Tuning a nanobody against the strand edge of a STAS domain

This site on a STAS domain-containing protein from Micromonosporaceae poses a problem of fit. A strand rich in alanine and valine offers backbone groups for hydrogen bonding, while a neighboring helix presents nonpolar, polar and charged side chains. A binder must accommodate both surfaces at once. All structures and binding effects here are computed, and none is measured in the laboratory.

Target sequence: MSDRREVAAVVVVTESFDGVAVYRWERVISDAVAQRPQRLTVDLRDSPLIDATAIGVLLCAHRQMISDGGRMELCGPSARVRRILRLARLDHVFEIVEGQAVDTVQG

Starting nanobody: EVQLVESGGGLVQPGRSLTLSCAASGSTISGYLMGWYRQAPGKQRELVAAIKGAVLFIADSVKGRFTISRDNAKNSIYLQMNSLRPEDTALYYCARFRGLSDPPEYWGQGTQVTVSS

Predicted starting complex, target first:
Amino acid sequence: MSDRREVAAVVVVTESFDGVAVYRWERVISDAVAQRPQRLTVDLRDSPLIDATAIGVLLCAHRQMISDGGRMELCGPSARVRRILRLARLDHVFEIVEGQAVDTVQG
Amino acid sequence: EVQLVESGGGLVQPGRSLTLSCAASGSTISGYLMGWYRQAPGKQRELVAAIKGAVLFIADSVKGRFTISRDNAKNSIYLQMNSLRPEDTALYYCARFRGLSDPPEYWGQGTQVTVSS
């Protein structure tokens, strides 16, 4: 068996990706990366804000995914989040997609 | 001892939906990678979906139709299966893993899903 599975990892950030929440989502994203998936989607459709610490988390995850032979994408970042990434000159670093991430079903 | 008990399988028509449940006992599921495998007659078991915390892993073969969730208070995971096809007919097993590249440590007995007209 190869080191990688034919699966997609999805992390759905359900709150603003800033402040103290960043530490929780860093752990979640780190757990996903540790499984070495072919793709990691960080779904930001329900996450209206991002701060510099969260951007650092995404950059670390992006670099690790590349190092593992995979790729990372951001799904549905808000216009404000997109502007922040552009001002930080990261709009060419992250692959951004619209509306393709798997929704979490509540039980 | 860890026990995993699946439920919710059955006979359904193509295009319909079904939700499978897996209740764990003997250990919390919190912090572990949990998931679903399926085995069709004459085939090997294949991973369908897995979850660890808020991270979902979905096999390409069911992406867009199936999803996985967890409820830590009920110590359970769920597989939501939509737009079912005859090819989804299989025995579905709940499992706990160390990692996606490793064989599961614990298995349930399985619940049968049959998709037929």

Numbering runs sequentially along each chain and follows no antibody scheme. The nanobody's CDR2 lies along the target strand, with binder L56, I58 and framework residue D60 forming backbone hydrogen bonds to target V10, A8 and E6, respectively. Binder A54, V55 and F57 reach the helix, as does L100 from CDR3. Every mutation is in the binder, and each candidate is made from and compared with the reference, the best design so far.

1. I58T+L100R is predicted to bind far worse, so the starting design remains the reference. Originally, I58 pairs with the backbone of target A8, while L100 rests against target Q35 and hydrogen-bonds to it through its own backbone. Both mutations replace a hydrophobic side chain with a more polar one. The candidate cannot be placed reliably on the target, and neither mutation can be blamed alone.

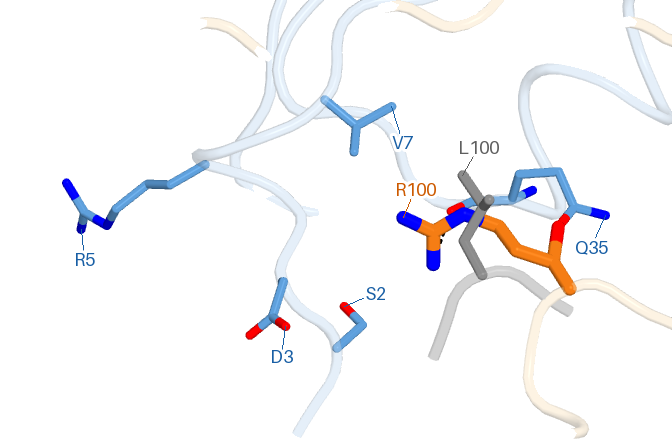
L100R is shown with target R5, V7 and Q35, with the old side chain gray, the new one orange and the target residues blue. Throughout, dashed lines are the polar contacts of just the one model drawn; only those that persist from model to model count as bonds in the text.

2. A59S leaves predicted binding about the same and is not kept. Alanine and serine both only graze target E6 and V7, so the added hydroxyl probably has little to engage.

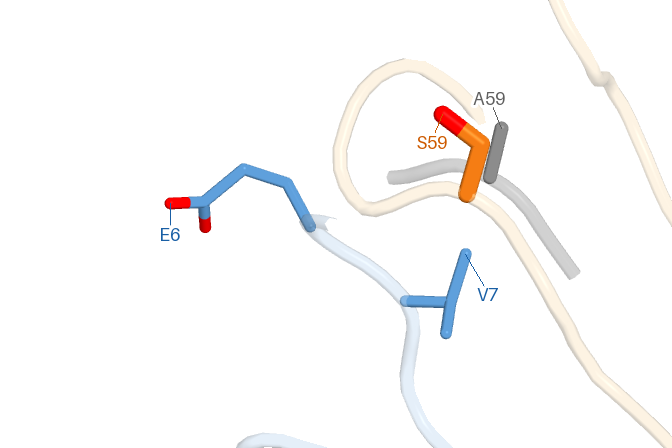
A59S is shown with target E6 and V7.

3. F57M is a poorer predicted binder, and F57 stays. The phenyl ring lies against target V7, A9 and Q35, spanning strand and helix. Methionine keeps the latter two but misses V7, and binder V55 also loses touch with target V11. A slimmer, more flexible side chain may support this nonpolar cluster less well.

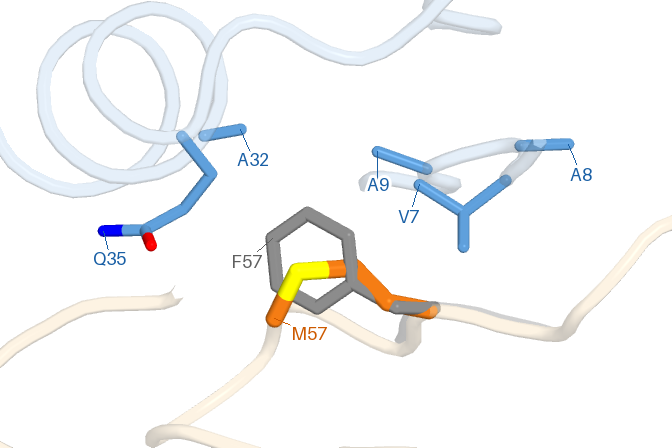
F57M is shown with target V7, A9 and Q35.

4. I58Y is computed to be favorable and becomes the reference. The backbone bond to target A8 survives, and the tyrosine adds contact with target V10, suggesting that the ring covers more of the nonpolar strand. Binder K63 also gains contact with target A8, a hydrogen bond to target T41 and a salt bridge to target E73, so some of the benefit may be indirect.

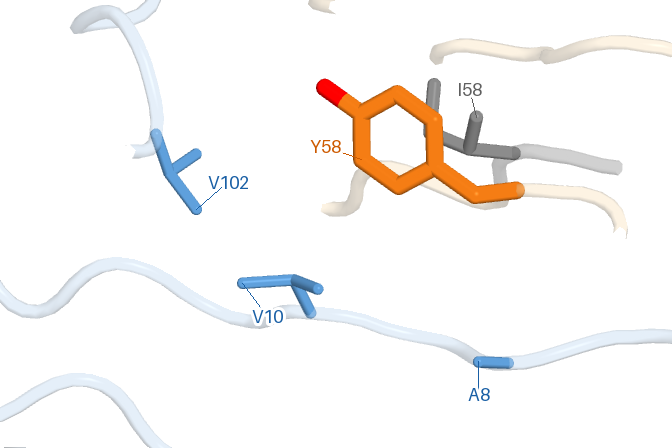
I58Y is shown with target A8, V10 and V102.

5. For G53R+L100R, the predicted effect is strongly negative, and both mutations are dropped. Position 53 has no lasting target contact as either glycine or arginine. R100 lies against target A34 and Q35 but lacks the backbone hydrogen bond that L100 makes to Q35, while binder A54 gains a backbone bond to target V12. The cost could come from the lost bond, the added charge or the removal of a flexible glycine.

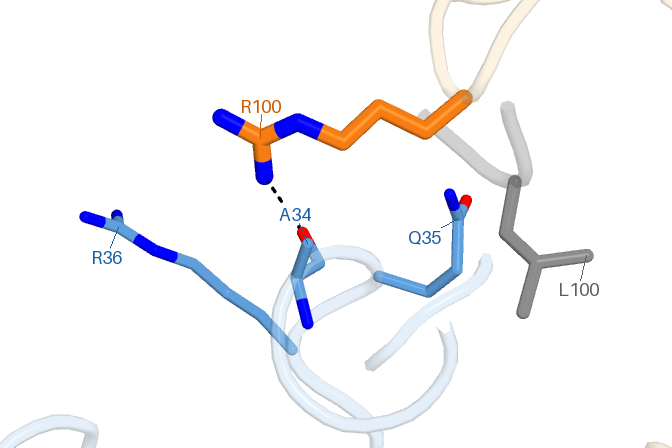
L100R is shown with target A34, Q35 and R36, with the old binder laid onto the new pose.

6. V55W+F57Y is a much poorer predicted binder, leaving the reference unchanged. V55 normally sits among target V11, V28 and A32, with F57 nearby against target V7, A9 and Q35. Enlarging both may overfill the space between strand and helix, although there is no dependable model of this complex to confirm it.

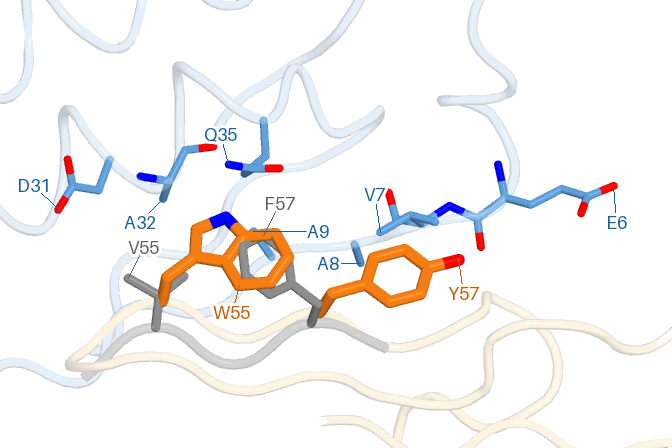
V55W+F57Y is laid onto the earlier design's pose, with target V7, A9, D31, A32 and Q35.

7. V55I is predicted to bind better and joins I58Y in the reference. Isoleucine keeps valine's contacts with target V11, V28 and A32 and also reaches target D31. One extra carbon plausibly fills the space more completely while preserving the branched shape. Binder A54 gains a backbone bond to target V12, whereas binder K63 loses its links to target T41 and E73, which suggests that those links are dispensable.

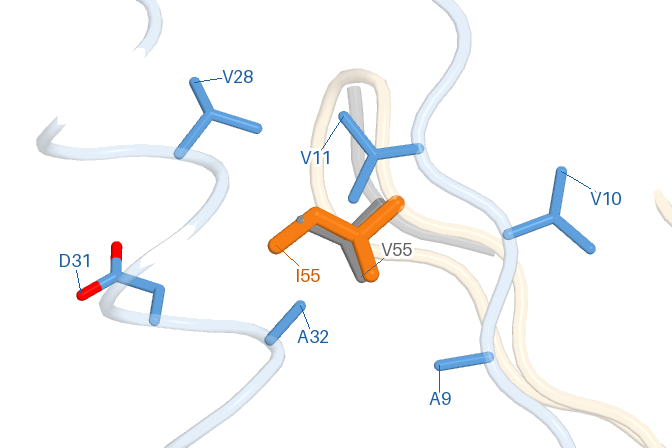
V55I is shown with target V11, V28, D31 and A32.

8. L100V is computed to be roughly neutral, so L100 stays. The shorter valine no longer rests against target Q35, but its backbone still hydrogen-bonds to that residue. Leucine's extra reach therefore seems to contribute little.

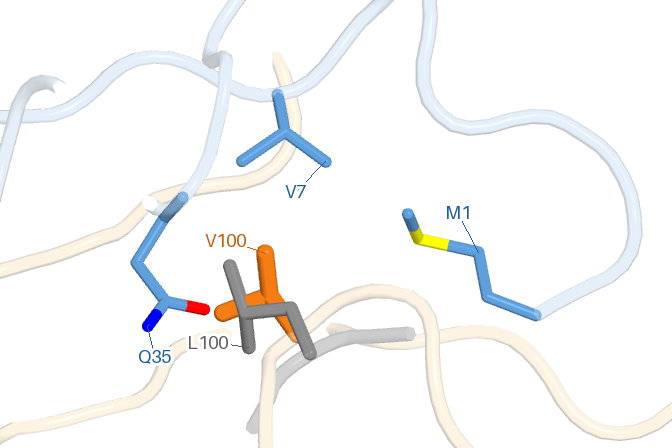
L100V is shown with target M1, V7 and Q35.

9. A54G+G99R is predicted to bind worse and is set aside. Glycine retains the backbone bond to target V12 but lacks the methyl group that meets target W25. G99 only brushes target Q35, and R99 finds no stable partner. The nanobody also shifts, breaking the hydrogen bonds from binder D60 to target E6 and from binder L100 to target Q35. Either mutation could be responsible.

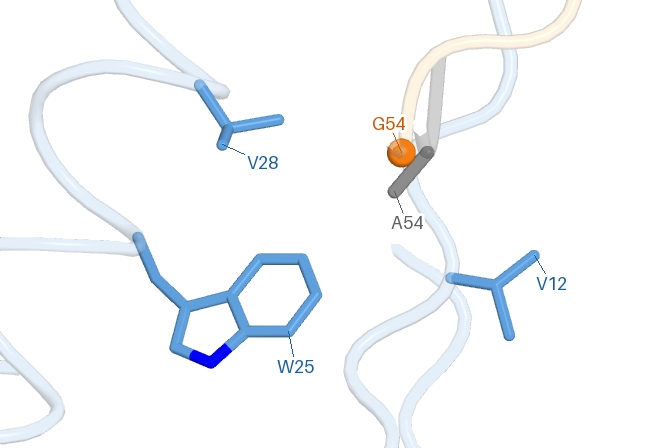
A54G is shown with target V12, W25 and V28.

10. The predicted effect of F57V is negative, and the reference holds. Valine still touches target V7 and A9 on the strand but falls short of target Q35 on the helix. Binder I55 also loses contact with target V11. As with methionine, the change appears to loosen packing beyond the mutated position.

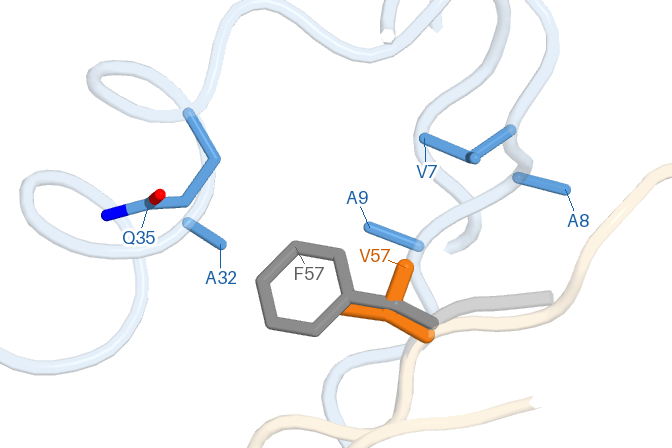
F57V is shown with target V7, A9 and Q35.

11. I55F+F57W is computed to be highly unfavorable and is not carried forward. No trustworthy placement emerges, so the fate of the strand and helix contacts made by I55 and F57 is unknown. Like candidate 6, this one enlarges both side chains together. Crowding is again a reasonable inference, without showing which position is less tolerant.

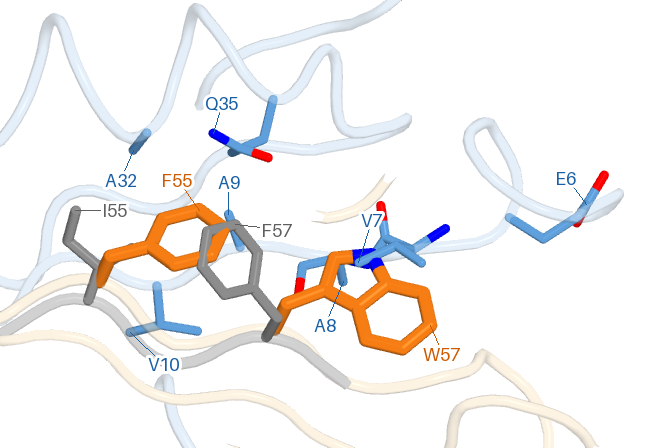
I55F+F57W is laid onto the earlier design's pose, with target V7, A9, V10, A32 and Q35.

12. L56I+D102E is a poorer predicted binder, and neither mutation is kept. Position 56 holds its backbone bond to target V10, and neither acidic residue at 102 engages the target consistently. Binder L100 even gains a contact and a backbone hydrogen bond with target R5. These contacts do not explain the decline.

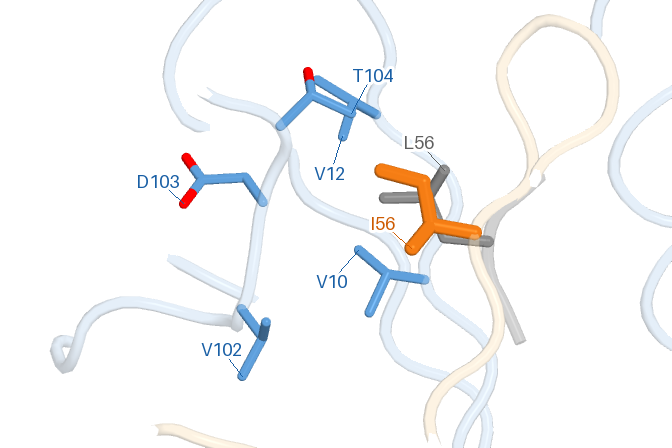
L56I is shown with target V10, V12, V102, D103 and T104.

13. Y58I, which restores the starting residue, is predicted to bind worse, so tyrosine stays. The backbone bond to target A8 remains, but binder K63 no longer leans on that alanine. This agrees with candidate 4 and suggests that, in this setting, tyrosine helps to position nearby side chains.

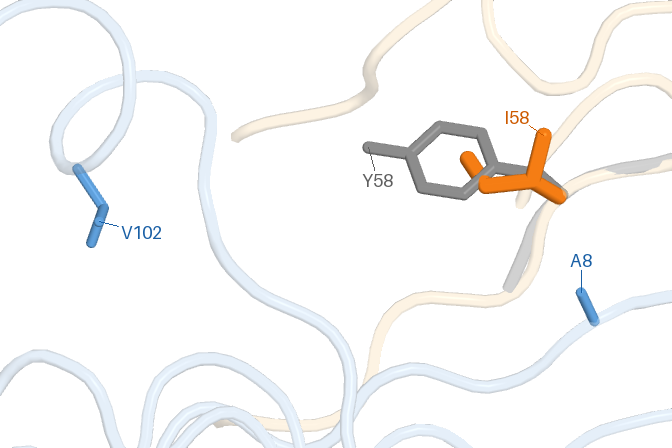
Y58I is shown with target A8 and V102.

14. L56I alone has a strongly negative predicted effect and is discarded. Both isomers make the backbone bond to target V10, so the contacts offer no explanation. Isoleucine branches closer to the backbone and may fit this spot less comfortably. The milder loss in candidate 12 hints that D102E offsets part of the cost, by an unknown route.

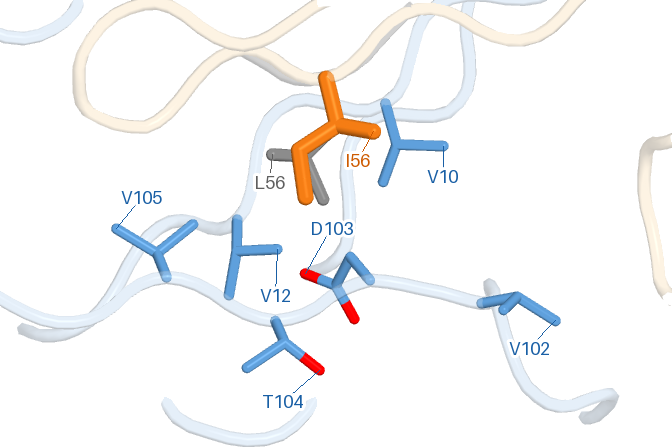
L56I is shown with target V10, V12 and V102 through V105.

15. Y58L is computed to be unfavorable, and the reference keeps Y58. Leucine preserves the backbone pairing with target A8, but farther along the strand binder A54 loses its bond to target V12. In this reference, hydrophobic character alone seems insufficient to replace the tyrosine.

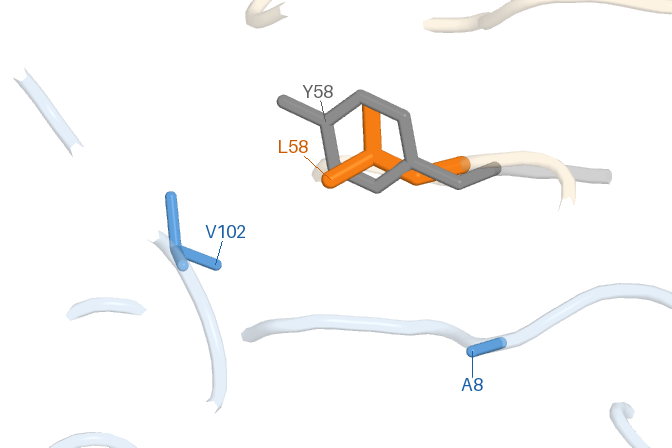
Y58L is shown with target A8 and V102.

16. A54N+F57I is a better predicted binder and becomes the reference. N54 keeps alanine's backbone pairing with target V12 and its contact with target W25, and its side-chain amide adds a hydrogen bond to the V12 backbone. I57 touches target V7 but gives up target A9 and Q35. Elsewhere, binder K52 gains a salt bridge to target D31, and binder I55 loses target V11. The new polar bonds may outweigh the reduced packing, but neither mutation is tested alone.

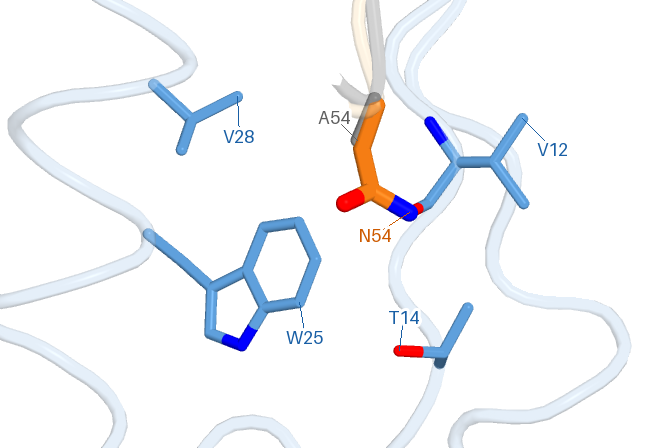
A54N is shown with target V12, T14, W25 and V28.

17. I55V is predicted to bind far worse, so I55 is retained. Where isoleucine sits firmly against target V28, D31 and A32, valine only skims target V10, V11, V28 and A32. The nanobody moves, bringing binder T67 against target T104 while breaking the K52 salt bridge to target D31 and the L100 hydrogen bond to target Q35. Isoleucine's extra carbon appears to help seat the whole interface.

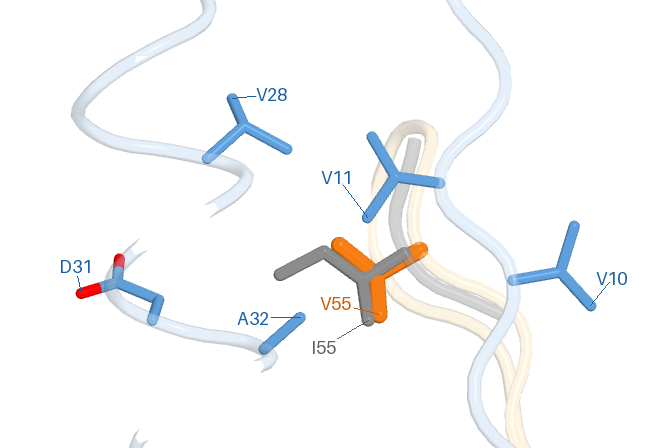
I55V is shown with target V10, V11, V28, D31 and A32.

18. Y58I, now alongside N54 and I57, leaves predicted binding essentially unchanged, and the reference keeps tyrosine. Either residue makes the backbone bond to target A8. Because the same mutation is unfavorable in candidate 13, tyrosine's advantage seems to depend on the rest of the interface. The added polar bonds may make it less necessary.

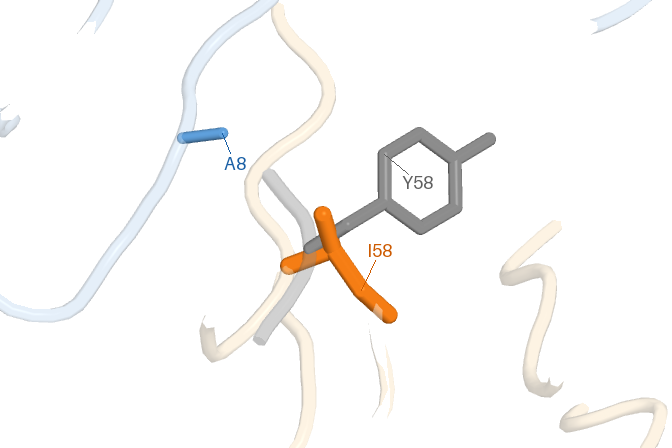
Y58I is shown with target A8.

The best design overall is candidate 16, which carries A54N+V55I+F57I+I58Y. It is predicted to bind far better than the starting nanobody, and its interface is modelled with confidence.

Final sequence: EVQLVESGGGLVQPGRSLTLSCAASGSTISGYLMGWYRQAPGKQRELVAAIKGNILIYADSVKGRFTISRDNAKNSIYLQMNSLRPEDTALYYCARFRGLSDPPEYWGQGTQVTVSS

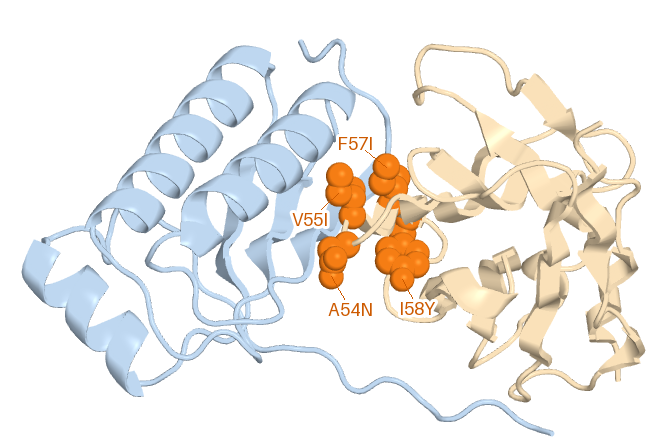
The whole final complex is shown with the target pale blue, the binder pale orange and the side chains that differ from the start as orange spheres.

The predictions favor a binder that pairs along the target strand, with the backbones of binder positions 54, 56, 58 and 60 bonded to target V12, V10, A8 and E6. Side chains matter even when this pairing is intact. Leucine is preferred to isoleucine at 56. Tyrosine is the safest choice tried at 58, although isoleucine matches it once N54 and I57 are present.

Toward the helix, the clearest preference is for isoleucine at binder position 55, against target V28, D31 and A32. Position 57 suits a hydrophobic side chain that reaches target V7: phenylalanine outperforms methionine and valine alongside A54, while isoleucine belongs to the best combination, with a hydrogen-bonding asparagine at 54. That combination also brings a salt bridge from binder K52 to target D31. In CDR3, either leucine or valine at 100 preserves the backbone bond to target Q35.

The predictions argue against enlarging 55 and 57 together with bulky aromatics, or shrinking 55 to valine. Every candidate that adds arginine at 53, 99 or 100 also fares worse, though always with a second mutation present. Overall, they favor continuous backbone pairing, supported by nonpolar side chains that fill the space between strand and helix without crowding it.